Target, a Sel1 repeat family protein from unclassified Limnohabitans: MRGESITLSPLFQSVPEEIQWHQTDANLGYTKAQHRLGLLYLESAIDAGELYQAYKWLFISVALGNETARYDLVEVNTRLDYDQINEAYQLAEDWFEEKFDEEFERDESSWSLELLKWRFALPLVN

Starting nanobody (VHH), numbered sequentially along the chain: DVQLQESGGGLVQAGGSLRLSCAASGSSSFFVLMGWWRQAPGKEREFVARIFQGGRTKLADSVKGRFTISIDSAENTLALQMNRLKPEDTAVYYCFAFLGQNYWGQGTQVTVSS

A model of the two together, with the target as the first chain:
């Protein structure tokens, strides 16, 4: 097999398999899945598109309150120029726009609490 | 620490116009989005308008064609232009911003008399 240089969870046979596994939870707003997904793209990146995906998911994770992802976001930032950062940020903005526009009942969602609080502009108290 | 300060509210007759402004201070980053929510007496806070940093906007159906949202990204200043105001637009209008958490202003009263 290819000598993968990234840390692969022992539950998976390849980096692409683990990336696919985390997509559902990342899209539901779970910041740990977003963080892991960003790291997988960062560590396996062979072109700018994968760096853009790394930036997207790390940014979303930080934006939803996972400060532990910030160091990894800074790392991706150092590998991109200004125009590339703007392009990668657009991917994160598109994600938030899609979540803002999605119609559903608040109490029936499988979204994370962090994403729900953001989406419905819930008060800071409780 | 981020603080949002609204201004521009007041009393206006139906059919009139107001322009609300919201200045952000203490921010070290660009917000993902900014917007306006409003709350009438005895009602829940409701969405009015939002704008993403990239300029994409959305307005509630009840205000489309009458309200316009804009942002001066150089100064982090959000605006809501409110035209053809109706008595049902009477509410406290709150500035809102999102990055890592939700930030709210203290609100500015808009009262539309018939």
């Amino acid at each position: 097999m290819r000598g993968e240089s990234i840390t692969l969870s022992p539950l998976f046979q390849s980096v692409p398999e683990e990336i696919q596994w985390h997509q559902t939870d990342a899209n539901l707003g779970y910041t740990k899945a977003q963080h892991r997904l960003g790291l997988l793209y960062l560590e396996s990146a062979i072109d700018a598109g994968e760096l853009y995906q790394a930036y997207k998911w790390l940014f979303i994770s930080v934006a939803l309150g996972n400060e532990t992802a910030r160091y990894d976001l800074v790392e991706v930032n150092t590998r991109l120029d200004y125009d590339q950062i703007n392009e990668a940020y657009q991917l994160a903005e598109d994600w938030f726009e899609e979540k803002f526009d999605e119609e559903f009942e608040r109490d029936e969602s499988s979204w994370s609490l962090e994403l729900l609080k953001w989406r419905f502009a819930l008060p800071l108290v409780n | 620490d981020v603080q949002l300060q609204e201004s521009g509210g007041g009393l206006v007759q139906a059919g009139g116009s107001l322009r609300l402004s919201c200045a952000a201070s203490g921010s070290s980053s660009f917000f993902v989005l900014m917007g306006w929510w409003r709350q009438a007496p005895g009602k829940e806070r409701e969405f009015v308008a939002r704008i993403f940093q990239g300029g994409r906007t959305k307005l509630a159906d009840s205000v489309k064609g009458r309200f316009t949202i804009s942002i001066d990204s150089a100064e982090n200043t959000l605006a809501l232009q409110m035209n053809r105001l109706k008595p049902e637009d009477t509410a406290v209008y709150y500035c809102f911003a999102f990055l890592g958490q939700n930030y709210w202003g203290q609100g500015t009263q808009v009262t539309v008399s018939s």

Every structure and effect reported here came from computational prediction rather than measurement.

The first candidate carried F96H in the binder's CDR3, where phenylalanine had no consistent target contact. It was predicted to underperform the starting design, which remained the template. The variant could not be placed reliably on the target, so the contacts offered no explanation.

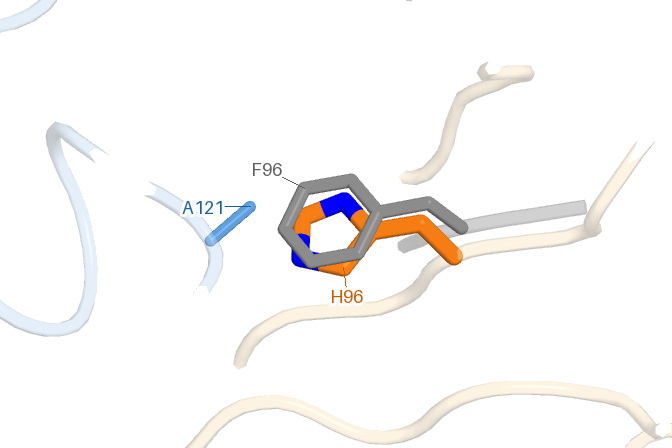
Binder change F96H near target A121, with the old side chain gray, the new one orange and the target blue. These views use one predicted model apiece and draw its polar contacts as dashes; the text goes by what most predictions agree on, which may be fewer bonds.

R50L replaced a CDR2 arginine that formed salt bridges with target E97 and D101. The binder was predicted to engage the target less readily. Its binding geometry was uncertain, but leucine cannot pair with acidic side chains, a plausible cause.

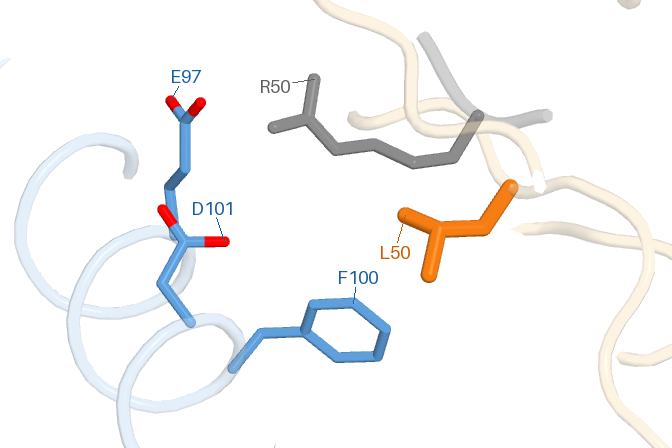
R50L with target E97, F100 and D101.

G54S altered a CDR2 glycine whose backbone hydrogen-bonded to target E93. Binding was expected to increase, and this candidate became the template. Serine kept the backbone bond and added a second hydrogen bond to E93. The binder also shifted, bringing its F98 against target A63, its Q101 against target L124, and its N102 into a hydrogen bond with the target L122 backbone. Both effects may have contributed.

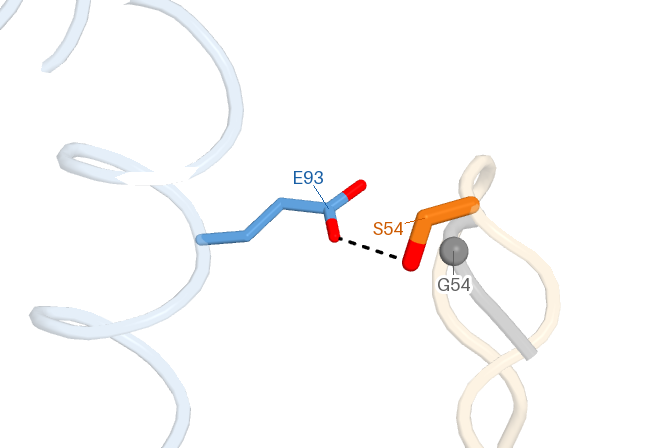
G54S beside target E93.

V32I enlarged a CDR1 valine that rested against target F59 and F96. Modelled binding was weaker. Isoleucine retained both partners, but the binder moved, losing contacts with target Y89, W118 and A121 while gaining one with W111. The extra methyl group may have fitted only at the expense of packing elsewhere.

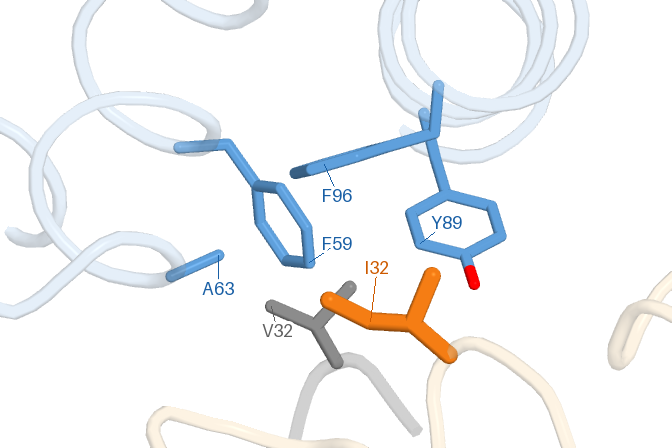
V32I among target F59, A63, Y89 and F96.

L33Y exchanged a CDR1 leucine lying against target W118. The calculation suggested poorer binding. Tyrosine both packed against W118 and hydrogen-bonded to it, but contacts with target A63, Y89 and A121 were lost elsewhere. Accommodating the ring apparently cost more than the new bond supplied.

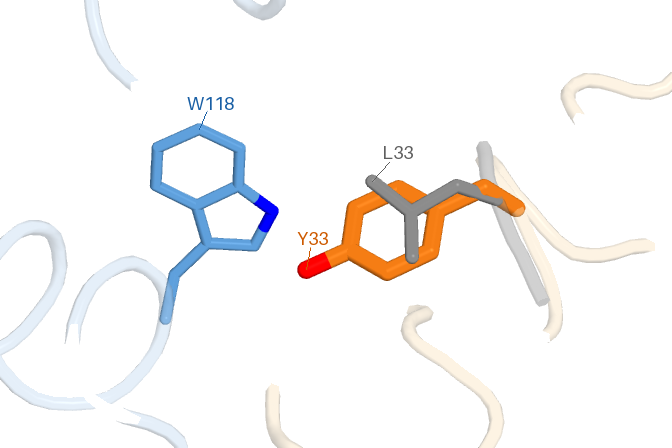
L33Y beside target W118.

L99F replaced a CDR3 leucine that contacted target A63. This candidate was predicted to outperform the template by a wide margin and was carried forward. Phenylalanine reached target F59 and V62 as well as A63. Broader coverage of this hydrophobic helical surface probably outweighed the loss of two contacts, binder V32 with target F96 and binder L33 with target W118.

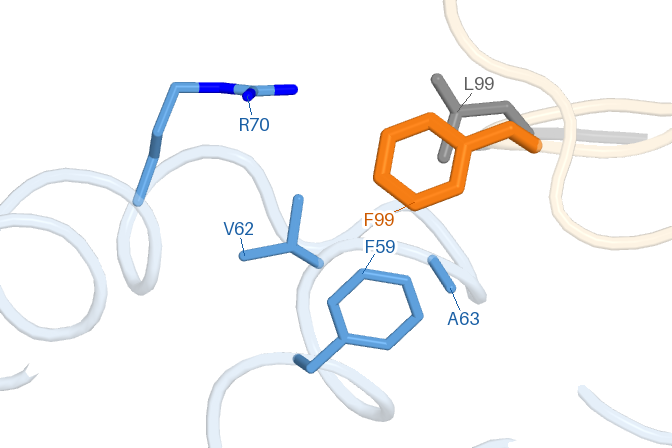
L99F with target F59, V62, A63 and R70.

L33M changed the CDR1 leucine, which now only grazed target F100 and W118. The binder was predicted to engage the target more readily, and the change joined the template. Methionine packed against both rings, and binder R56 gained packing with target E97. The long, flexible side chain likely filled space that leucine could not.

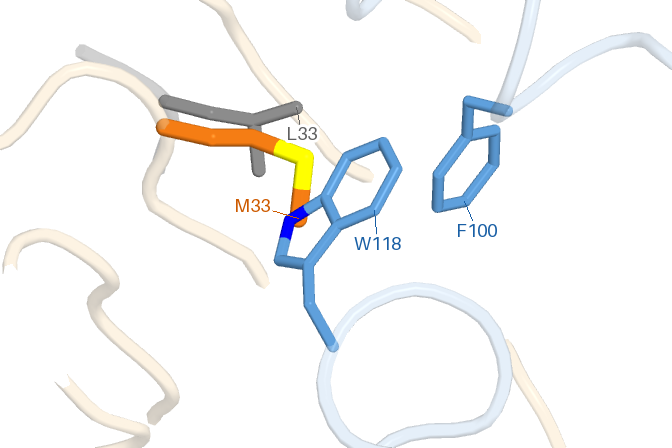
L33M with target F100 and W118.

R50Q removed the CDR2 arginine that paired with target E97 and D101 and lay against F100. Binding was expected to decrease sharply. Glutamine formed neither salt bridge and merely brushed target F100, which also lost its contact with binder M33. Together with R50L, this pointed to a need for positive charge here.

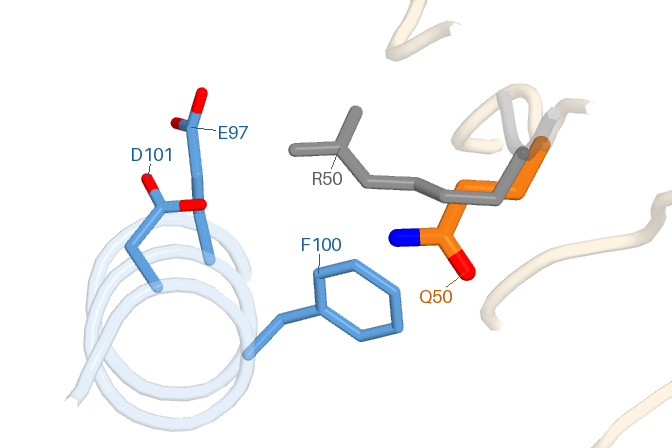
R50Q with target E97, F100 and D101.

S54K replaced the CDR2 serine that made two hydrogen bonds to target E93. Predicted binding was weaker. Lysine lay against target Y89 and E93 but kept only the backbone bond, and binder R56 lost its salt bridge to E93. Added positive charge seemed a poor substitute for a well-placed hydroxyl, even beside an acidic residue.

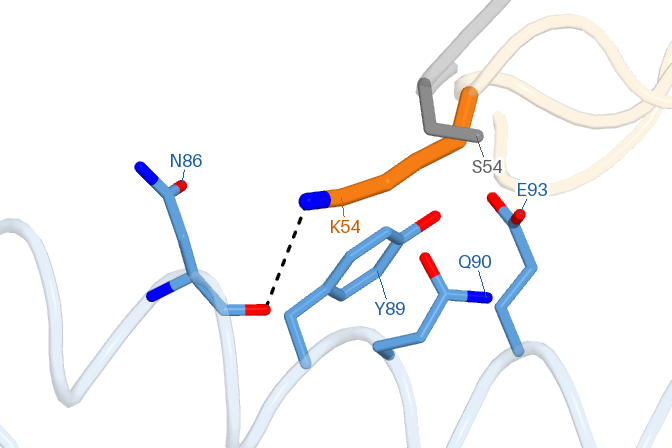
S54K among target N86, Y89, Q90 and E93.

R56F substituted a CDR2 arginine that formed salt bridges with target E93, D94 and E97. Modelling suggested much poorer binding. No dependable arrangement of the complex emerged, although leaving this acidic cluster without its positive partner was a likely cause.

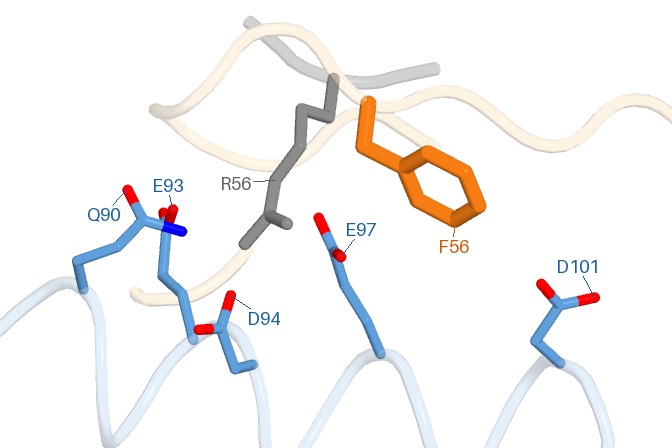
R56F with target Q90, E93, D94, E97 and D101.

S54R placed arginine at the CDR2 serine doubly hydrogen-bonded to target E93. The candidate was predicted to fall far short of the template. Arginine packed along target Y89, Q90 and E93 and hydrogen-bonded to Q90, but of the bonds to E93 only the backbone one remained. The binder shifted, and its N102 lost both bonds to the target backbone. As with lysine, a long side chain appeared to disturb more than it added.

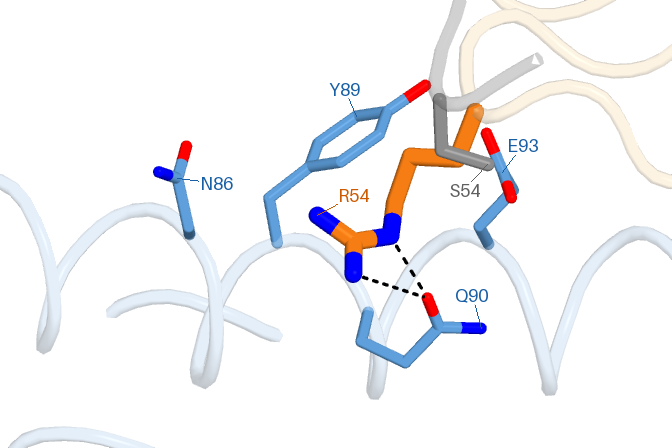
S54R among target N86, Y89, Q90 and E93.

M33I exchanged the CDR1 methionine that contacted target F100 and W118. The modelled binder engaged the target less readily. Isoleucine reached only W118, and binder W37 and F96 both lost contact with target A121. The shorter, branched side chain probably could not span both rings.

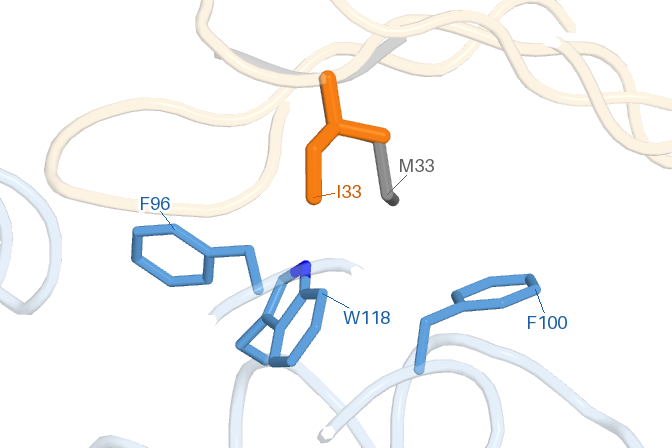
M33I with target F96, F100 and W118.

G100S added a side chain to the CDR3 glycine whose backbone hydrogen-bonded to that of target A63. Binding was expected to decrease relative to the template. The bond survived, but binder F98 lost its packing against target A63 and L64, suggesting that glycine let the loop sit closely against the helix.

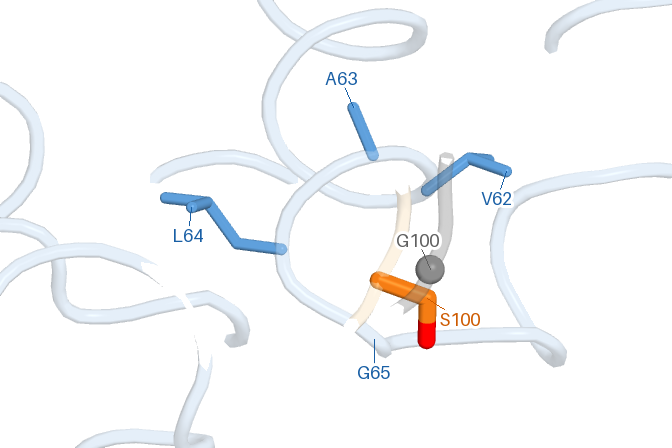
G100S beside target V62, A63, L64 and G65.

N102E replaced a CDR3 asparagine hydrogen-bonded to the target backbone at K117 and L122. Computed binding was much weaker. Glutamate touched K117 but made neither bond, and the binder shifted. Unlike an amide, a carboxylate cannot donate hydrogen bonds, which may account for the loss.

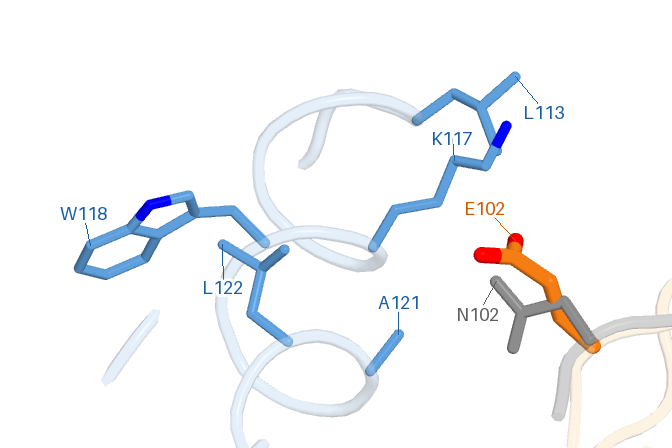
N102E with target L113, K117, W118, A121 and L122.

F30Y added a hydroxyl to a CDR1 phenylalanine that rested against target F59 and Y89. The calculation suggested essentially unchanged binding, and the template kept F30. Tyrosine retained F59 but lost Y89, while binder R56 gained packing with target E93, possibly an even trade.

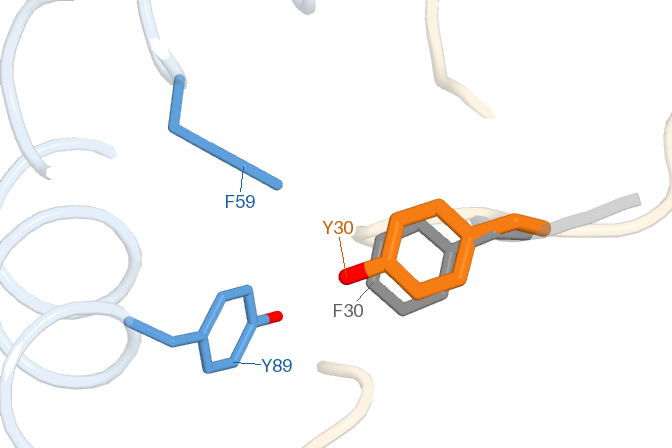
F30Y with target F59 and Y89.

F98L shortened a CDR3 residue that contacted target A63, L64, F96 and W118. The candidate was predicted to underperform the template severely. Leucine kept target F96 and W118 but no longer reached A63 or L64, so the full ring was probably needed to bridge these two surfaces.

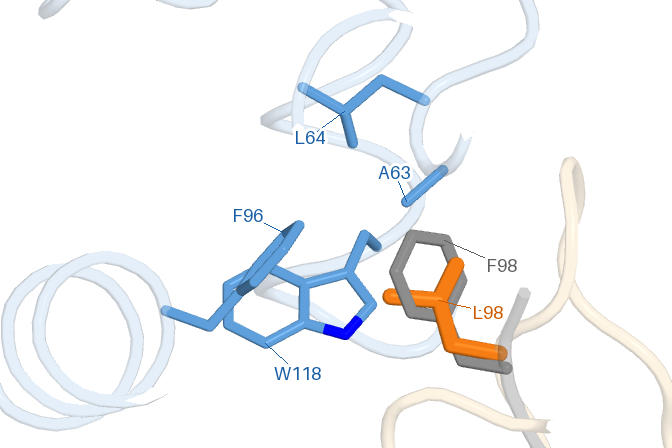
F98L among target A63, L64, F96 and W118.

The best design overall combined G54S, L99F and L33M. Its interface was modelled with confidence, and its predicted binding was far better than that of the starting nanobody.

Final sequence: DVQLQESGGGLVQAGGSLRLSCAASGSSSFFVMMGWWRQAPGKEREFVARIFQSGRTKLADSVKGRFTISIDSAENTLALQMNRLKPEDTAVYYCFAFFGQNYWGQGTQVTVSS

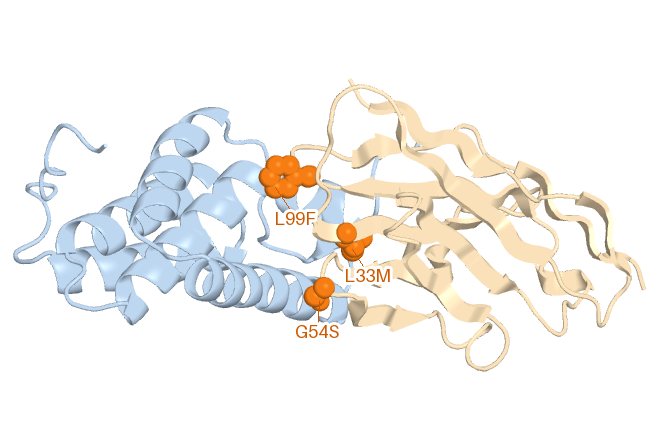
The final complex, with the target pale blue, the binder pale orange and the changed side chains M33, S54 and F99 as orange spheres.

Overall, the predictions favored a binder that met the target's acidic helical face (E93, D94, E97 and D101) with arginines at CDR2 positions 50 and 56, and with a small hydrogen-bonding serine at 54. On the hydrophobic surface, they favored phenylalanines at binder positions 98 and 99, together covering target F59, V62, A63, L64, F96 and W118, and a flexible methionine at binder position 33 to reach target F100 and W118. Binder G100 and N102 anchored CDR3 to the target backbone.

The predictions disfavored neutral replacements at binder positions 50 and 56, long basic side chains at 54, an acid at 102 and a smaller residue at 98. They also went against isoleucine at 32 or 33, tyrosine at 33, histidine at 96 and serine at 100, whereas position 30 tolerated tyrosine. Several of these changes kept or added local contacts while others were lost across the interface, so local fit alone was a poor guide to predicted binding.